Student: The target is an antibiotic biosynthesis monooxygenase from a Chloroflexota bacterium: MAEVAIVRRVFLLPGREADALAWLHHTEPLRRAAGQTRQFVVRGLIDSHEYQWIQFWRSYEAYDTWRRGPTRADLNDQRGRFMTHEPTRAYDVVE

The starting design is a 64-residue minibinder: RLIELPDGEEMTPPEFAEYVAEAVRSDGSMSPRSRRHWMRWLERRLEAYAAGDEDAFFTDSDDD

Predicted structure:
């Protein structure tokens, strides 16, 4: 059962960055209950308007189950009001 | 259908699009990449809204 990384480049709505970051932080317990083990939100040193939202999940199956579930759907309705992102990329954690 | 912002303010999708466009335009520190990303995002949503997608500005499941 291999841990996976789910990575999204995100762009926060100008003027609403604090709301977006608070949302990412305050919704983390819901992802943890579903199988997320860790998340990092990092901001570009060169482009400070670019962020990477990096999630680690105990397995792809756990992530896949959560992303298809109703809780994630409700959260997605909220997120689009203060951030956008590039397509999600998924990776096996090899070390 | 109205878009509700975190502070309780509500907007129609066209009003929200203008709000985002102005926020992007007036932010002098925004990189060209981030600006292009937001403007492309707006364009796609406005096109879908004009084509009759009443939910164009609400999050879909596109991050799967």
């Amino acid at each position: 059962m291999a841990e996976v990384a789910i990575v999204r480049r995100v762009f926060l709505l100008p003027g609403r960055e604090a709301d977006a970051l608070a949302w990412l932080h305050h919704t983390e317990p819901l992802r943890r209950a579903a199988g997320q083990t860790r998340q990092f939100v990092v901001r570009g040193l060169i482009d400070s308007h670019e962020y990477q939202w990096i999630q680690f999940w105990r397995s792809y199956e756990a992530y896949d189950t959560w992303r298809r579930g109703p809780t994630r759907a409700d959260l997605n309705d909220q997120r689009g009001r203060f951030m956008t992102h590039e397509p999600t990329r998924a990776y096996d954690v090899v070390e | 259908r109205l878009i509700e912002l975190p502070d309780g303010e509500e907007m129609t999708p066209p009003e929200f699009a203008e709000y985002v466009a102005e926020a992007v335009r007036s932010d002098g520190s925004m990189s060209p990449r981030s600006r292009r990303h937001w403007m492309r995002w707006l364009e796609r949503r406005l096109e879908a809204y004009a084509a009759g997608d009443e939910d164009a500005f609400f999050t879909d499941s596109d991050d799967d």

How does it sit?

Tutor: Every structure and outcome here is a prediction, with no measured affinity behind it. The binder's second helix lays Ser34, His37 and Trp38 against target Phe11. The preceding loop meets target Asp47 and His49, while the first strand and its adjoining loop reach target Arg81, Phe82 and Arg16.

Student: Take P6W, S34T and D64H. Pro6 rests on target Asp19 and Phe82, Ser34 meets target Phe11 and Asp47, and Asp64 grazes target Arg67 and Arg72.

Tutor: By the model, this mutant is about as likely to bind, so the start remains the running best. Trp6 and Thr34 keep the same partners, and His64 hydrogen-bonds to target Asn76. Threonine probably fits because it retains a hydroxyl.

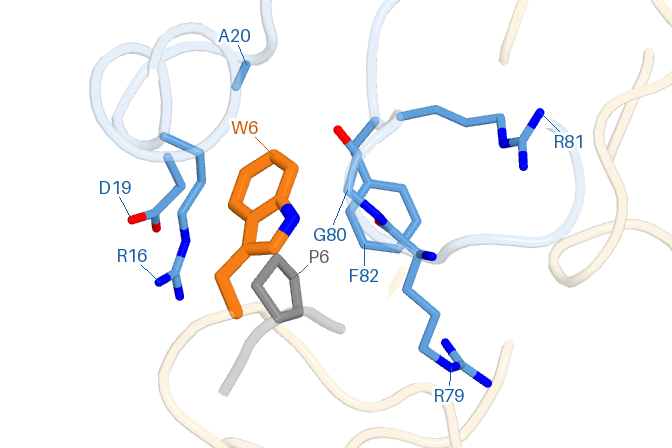
P6W near target Asp19 and Phe82, with the old side chain gray, the new one orange and target residues blue. The close-ups each come from a single predicted structure, whose polar contacts are dashed; some don't hold up in repeat predictions, and the text doesn't count them.

Student: What about E4Q, D62E and D63E? Glu4 has a backbone hydrogen bond to target Arg81, and the aspartates brush target His85 and Thr88.

Tutor: The predicted chance of binding hardly moves. Gln4 keeps the backbone bond, which needs no particular side chain. Glu62 has no steady partner, and Glu63 bonds to target His85.

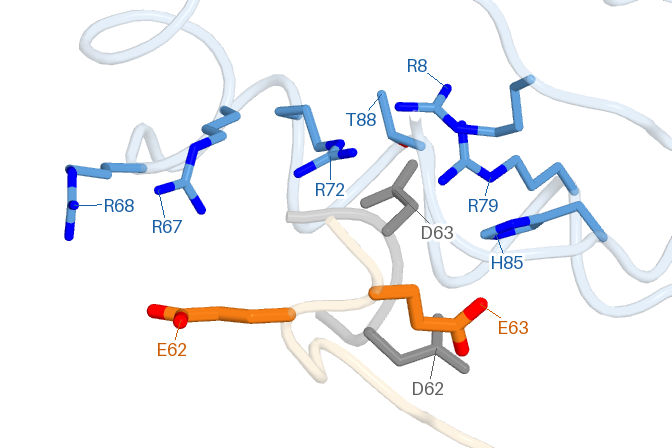
D63E and D62E with target His85 and Thr88.

Student: And I3Y, S34L and D63T? Ile3 lies against target Arg81, Ser34 bonds to target Asp47, and Asp63 skims target Thr88.

Tutor: This mutant is less likely to bind, by the model, and has no reliable pose. Leucine lacks the hydroxyl that serine and threonine share, which may matter, though any of the replacements could be responsible.

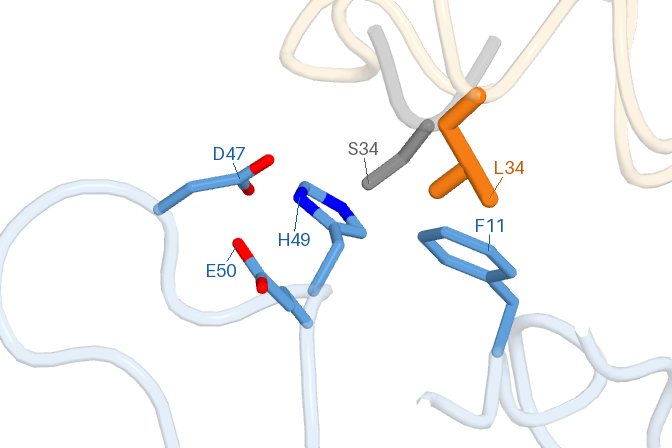
S34L beside target Phe11 and Asp47.

Student: How do D7N, D27V and S31I fare? Asp7 forms a salt bridge with target Arg16, while Asp27 and Ser31 hydrogen-bond to target His49 and Asp47, respectively.

Tutor: The model finds binding less likely and cannot place the binder with confidence. Removing several polar links together may be too costly.

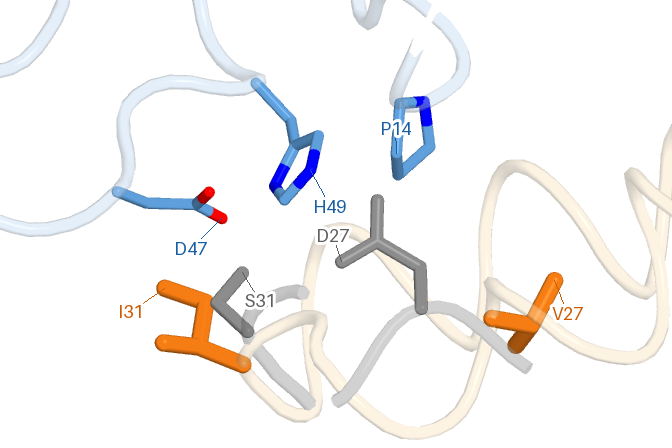
S31I and D27V near target Pro14, Asp47 and His49.

Student: Consider Y19W, S31R and D63Y. Tyr19 bonds to target Arg16 and Ser31 to target Asp47, while Asp63 grazes target Thr88.

Tutor: Binding is predicted to be less likely, and the pose is uncertain. Both mutants with a bulky residue at binder position 31 fare this way, suggesting that a small one suits it.

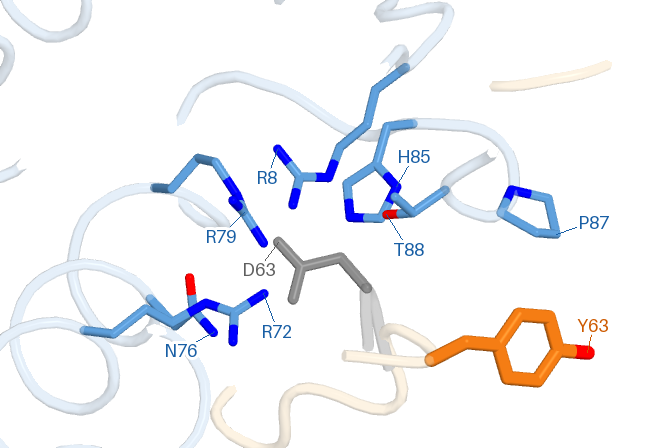
D63Y laid onto the earlier design's pose, near target His85, Pro87 and Thr88.

Student: What of E4R, D63M and D64W? Glu4 has its backbone bond to target Arg81, and both aspartates touch the target only lightly.

Tutor: The modelled likelihood of binding stays about level. Met63 lies against target Arg79, Thr84 and His85, and Trp64 against a patch including target Trp23 and Trp53, while Arg4 loses the backbone bond. The added tail contacts bring no net gain.

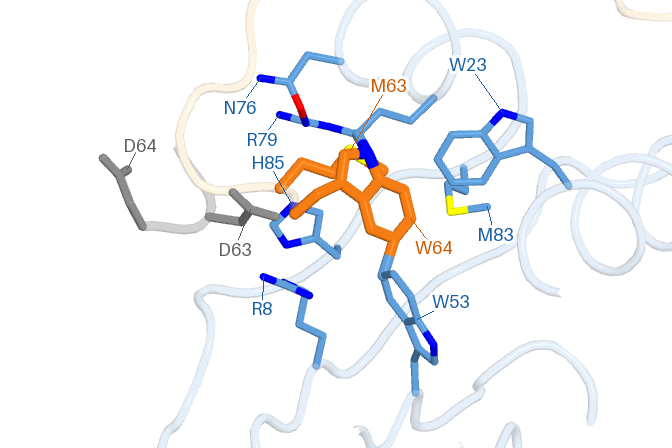
D64W and D63M near target Trp23, Trp53 and His85, with the old binder laid onto the new pose.

Student: And M30I, W38R and D60Q? Met30 covers target Pro14 and His49. Trp38 nestles among target Phe11, Leu12, Leu13, Met83 and Thr84, and Asp60 brushes target Asn76.

Tutor: By the model, it is less likely to bind. No dependable pose emerges. I suspect the charge placed in a largely hydrophobic site, although W38R is not isolated.

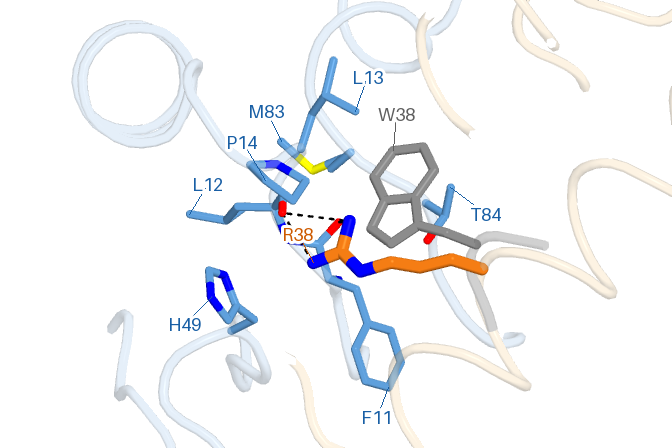
W38R among target Phe11, Leu13 and Met83.

Student: Take M30L, R33Y and H37V. Met30 touches target Pro14 and His49, Arg33 pairs with target Glu86 close to target Arg9, and His37 meets target Phe11 and Thr84.

Tutor: This mutant is more likely to bind, by the model, and becomes the running best. Leu30 keeps methionine's partners, Tyr33 and Val37 lie on target Phe11, and Tyr33 bonds to target Glu86. Tyrosine plausibly relieves the repulsion from target Arg9 while keeping a polar link, but the credit belongs to the set.

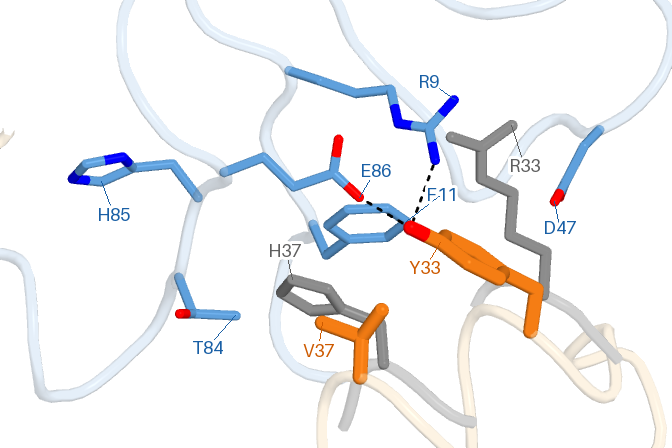
R33Y and H37V with target Arg9, Phe11 and Glu86.

Student: From there, what about L5F, Y33R and W41S? Leu5 touches target Arg16, Tyr33 target Phe11 and Glu86, and Trp41 target Thr84.

Tutor: The model rates it about equally likely to bind, so nothing carries forward. Phe5 adds target Leu13, Arg81 and Phe82, Ser41 bonds to target Thr84, and Arg33 is back beside target Arg9. Gains and losses may cancel.

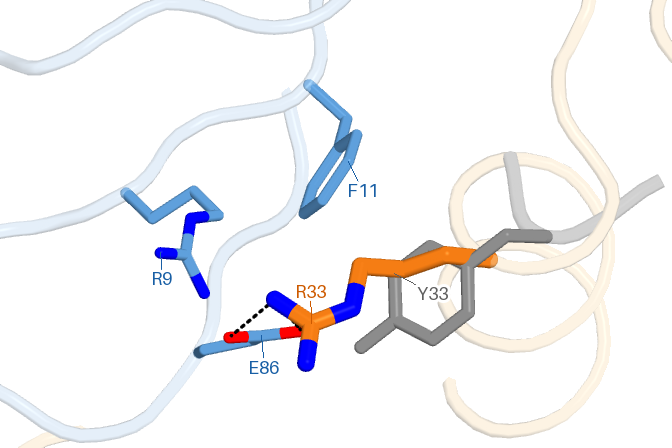
Y33R with target Arg9, Phe11 and Glu86.

Student: And E4Q, L30Q and D60A? Glu4 bonds to target Arg81, Leu30 covers target Pro14 and His49, and Asp60 now links target Arg79 and His85.

Tutor: Predicted binding is essentially unchanged. Gln4 keeps its backbone bond, Gln30 retains target His49, and Ala60 rests on target Asn76. The binder's Asp60 salt bridge appears dispensable.

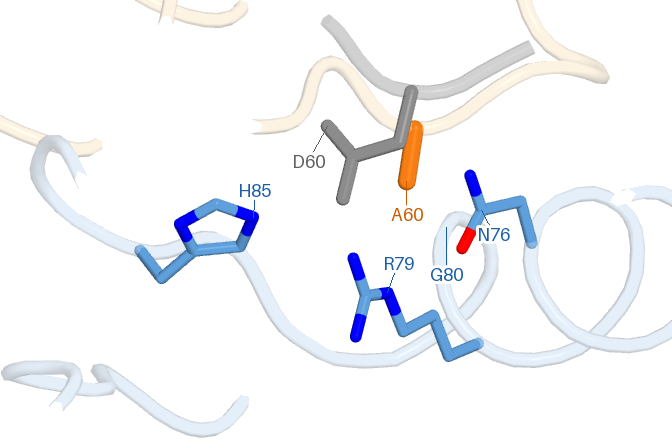
D60A near target Asn76, Arg79 and His85.

Student: How about D7L, Y33F and F58Y? Asp7 pairs with target Arg16, Tyr33 bonds to target Glu86, and Phe58 skims target Asn76 and Asp77.

Tutor: Binding becomes less likely, by the model. Leu7 and Tyr58 make only glancing contact, and Phe33 lies on target Arg9 and Phe11 without the hydrogen bond. The missing polar links may explain it.

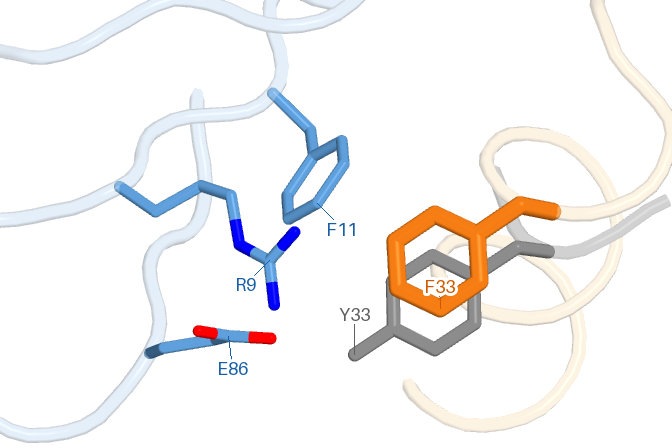
Y33F beside target Arg9, Phe11 and Glu86.

Student: Consider P6R, D7T and D60E. Pro6 touches target Asp19 and Phe82, Asp7 target Arg16, and Asp60 target Arg79 and His85.

Tutor: The model sees no real change in the chance of binding. Yet Arg6 sits near the like charge of target Arg16, Thr7 has no steady partner, and Glu60 merely leans on target His85. The contacts don't explain this tolerance.

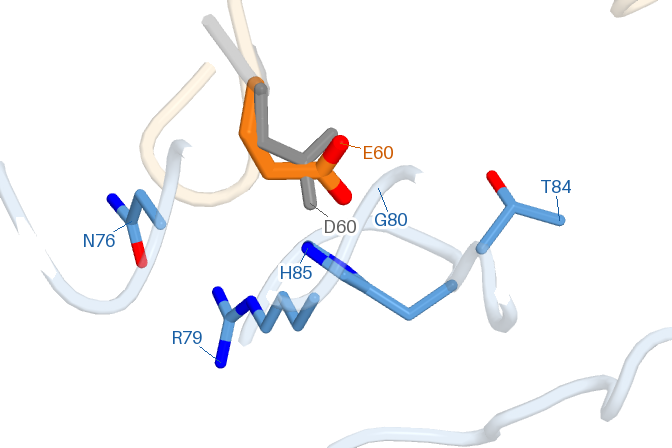
D60E near target Arg79 and His85.

Student: What about D7Y, F16K and D27E? Asp7 pairs with target Arg16, binder Phe16 rests on target Arg81, and Asp27 lies by target Pro14 and Glu17.

Tutor: It comes out less likely to bind in the prediction. The pose shifts: Tyr7 bonds to target His26, Lys16 bonds to the backbone of target Gly80, and Glu27 loses steady contact. The first strand lets go of target Arg81, which may be the cost.

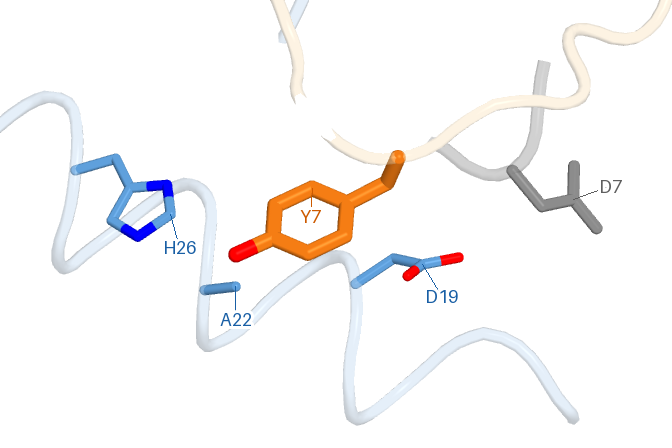
D7Y near target Asp19, Ala22 and His26, with the old binder laid onto the new pose.

Student: And R1M, A23V and S61H? Arg1 pairs with target Asp77, Ala23 grazes target Leu13 and Pro14, and Ser61 brushes target His85.

Tutor: The model makes this one less likely to bind. Val23 settles on target Pro14, but Met1 and His61 find no lasting partner. The lost salt bridge could outweigh the added packing.

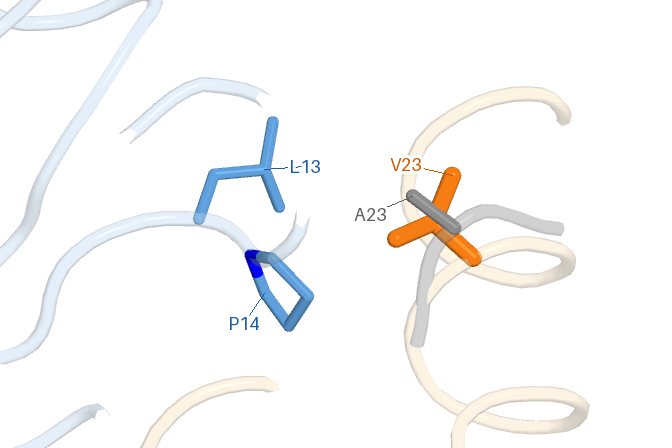
A23V beside target Leu13 and Pro14.

Student: Take A23L, Y33F and D60F. Ala23 skims target Leu13 and Pro14, Tyr33 bonds to target Glu86, and Asp60 links target Arg79 and His85.

Tutor: By the model, binding is less likely. Leu23 meets target Leu13, Phe33 target Arg9 and Phe11, and Phe60 target Asn76 and Gly80. Both mutants carrying Y33F fall behind, hinting that the hydroxyl matters.

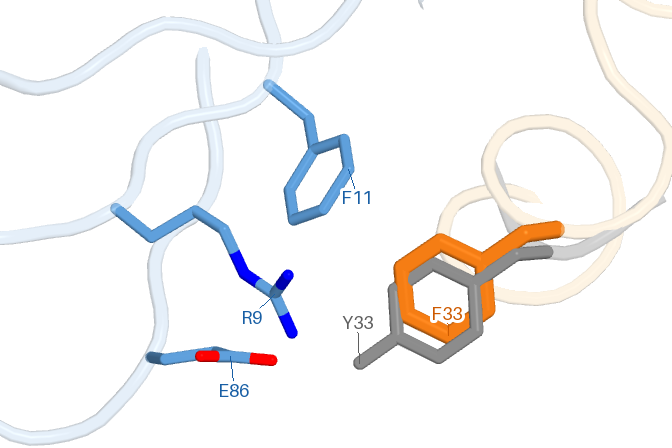
Y33F with target Arg9, Phe11 and Glu86.

Student: How do I3V, W41S and T59R fare? Ile3 rests on target Arg81 and Trp41 on target Thr84, while Thr59 grazes target Asp77.

Tutor: The model finds this mutant more likely to bind, so all three replacements join the running best. Val3 keeps target Arg81, Ser41 hydrogen-bonds to target Thr84, and Arg59 brushes target Asn76. Binder Arg45 now bonds to the backbone of target Gly80, perhaps because serine leaves it room.

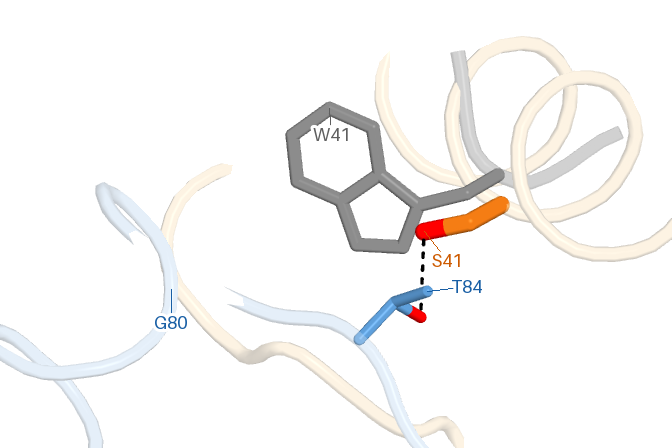
W41S near target Gly80 and Thr84.

Student: What of Y33R, V37T and R59I? Tyr33 meets target Phe11 and Glu86, Val37 lies on target Phe11, and Arg59 skims target Asn76.

Tutor: This mutant is far less likely to bind, by the model. Arg33 pairs with target Glu86 but crowds target Arg9, Thr37 brings a polar group to target Phe11, and Ile59 has no steady contact. Repulsion may contribute, though Y33R leaves an earlier mutant level, so its companions probably matter too.

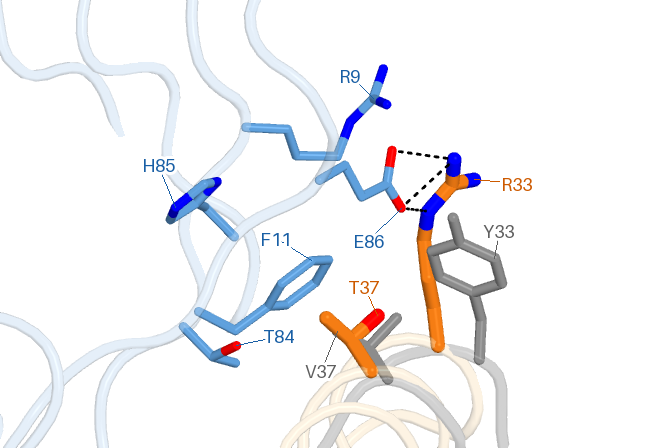
Y33R and V37T with target Arg9, Phe11 and Glu86.

Student: And L5F, M11F and V20A? Leu5 touches target Arg16, binder Met11 has no steady target partner, and Val20 rests on target Leu13.

Tutor: Binding is more likely, by the model, making this the running best. Phe5 spans target Arg16, Arg81 and Phe82, while binder Phe11 still lacks a steady contact. Ala20 keeps target Leu13, which binder Phe16 now reaches too. The larger ring at position 5 and smaller residue at 20 may fit more snugly together.

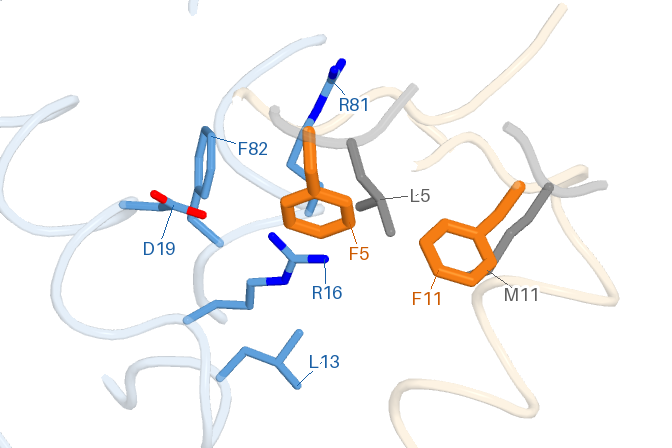
L5F and M11F with target Arg16, Arg81 and Phe82.

Student: Consider F5H, E9R and D64N. Phe5 covers target Arg16, Arg81 and Phe82, Glu9 pairs with target Arg16, and Asp64 bonds to the backbone of target Thr88.

Tutor: It is predicted to be less likely to bind. None of the new residues holds a steady contact, and binder Asp7 also loses target Arg16. A more polar ring and a reversed charge probably suit this arginine-rich patch poorly.

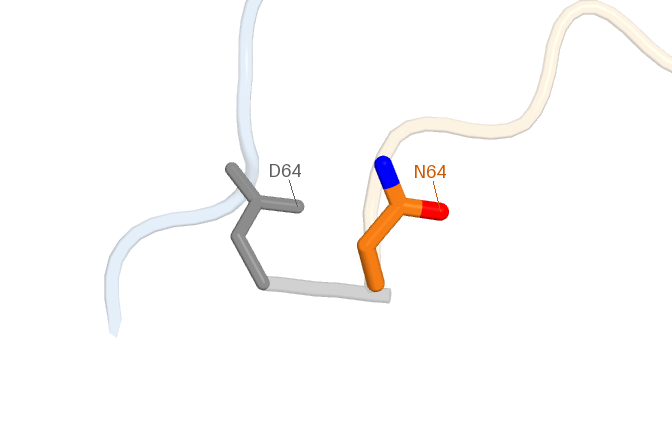
D64N with the old binder laid onto the new pose and no target residue close enough to draw.

Student: Which design is best overall?

Tutor: The one carrying I3V, L5F, M11F, V20A, M30L, R33Y, H37V, W41S and T59R. By the model, it is far more likely to bind than the start, and its interface is confidently predicted: RLVEFPDGEEFTPPEFAEYAAEAVRSDGSLSPYSRRVWMRSLERRLEAYAAGDEDAFFRDSDDD

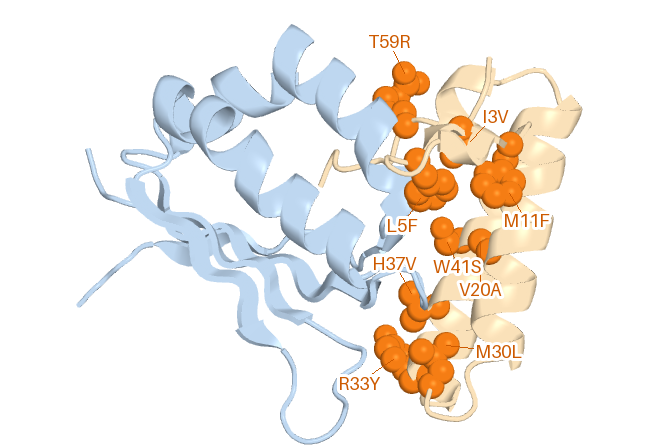
The final complex, with the target pale blue, the binder pale orange and side chains that differ from the start as orange spheres.

Student: So what does this target want from a binder?

Tutor: The replacements come in groups, so individual preferences are inferences. The predictions favor a hydrophobic center, with binder Trp38 against target Phe11, Leu13 and Met83, Val37 alongside, and Phe5 across target Arg16, Arg81 and Phe82. At binder position 33 they favor tyrosine, offering a ring to target Phe11 and a hydroxyl to target Arg9 and Glu86.

Around that center, they favor small hydroxyl residues at binder positions 31 and 34 for target Asp47, and at 41 for target Thr84. Acidic residues at binder positions 7 and 9 complement target Arg16, although one mutant tolerates losing Asp7. Binder Arg1 pairs with target Asp77, and binder Arg45 reaches the target's backbone. Extra tail contacts show no clear benefit. The predictions argue against charge at binder position 38, bulk at 31 or 34, and positive residues at 9 or 33, where they face the target's own arginines.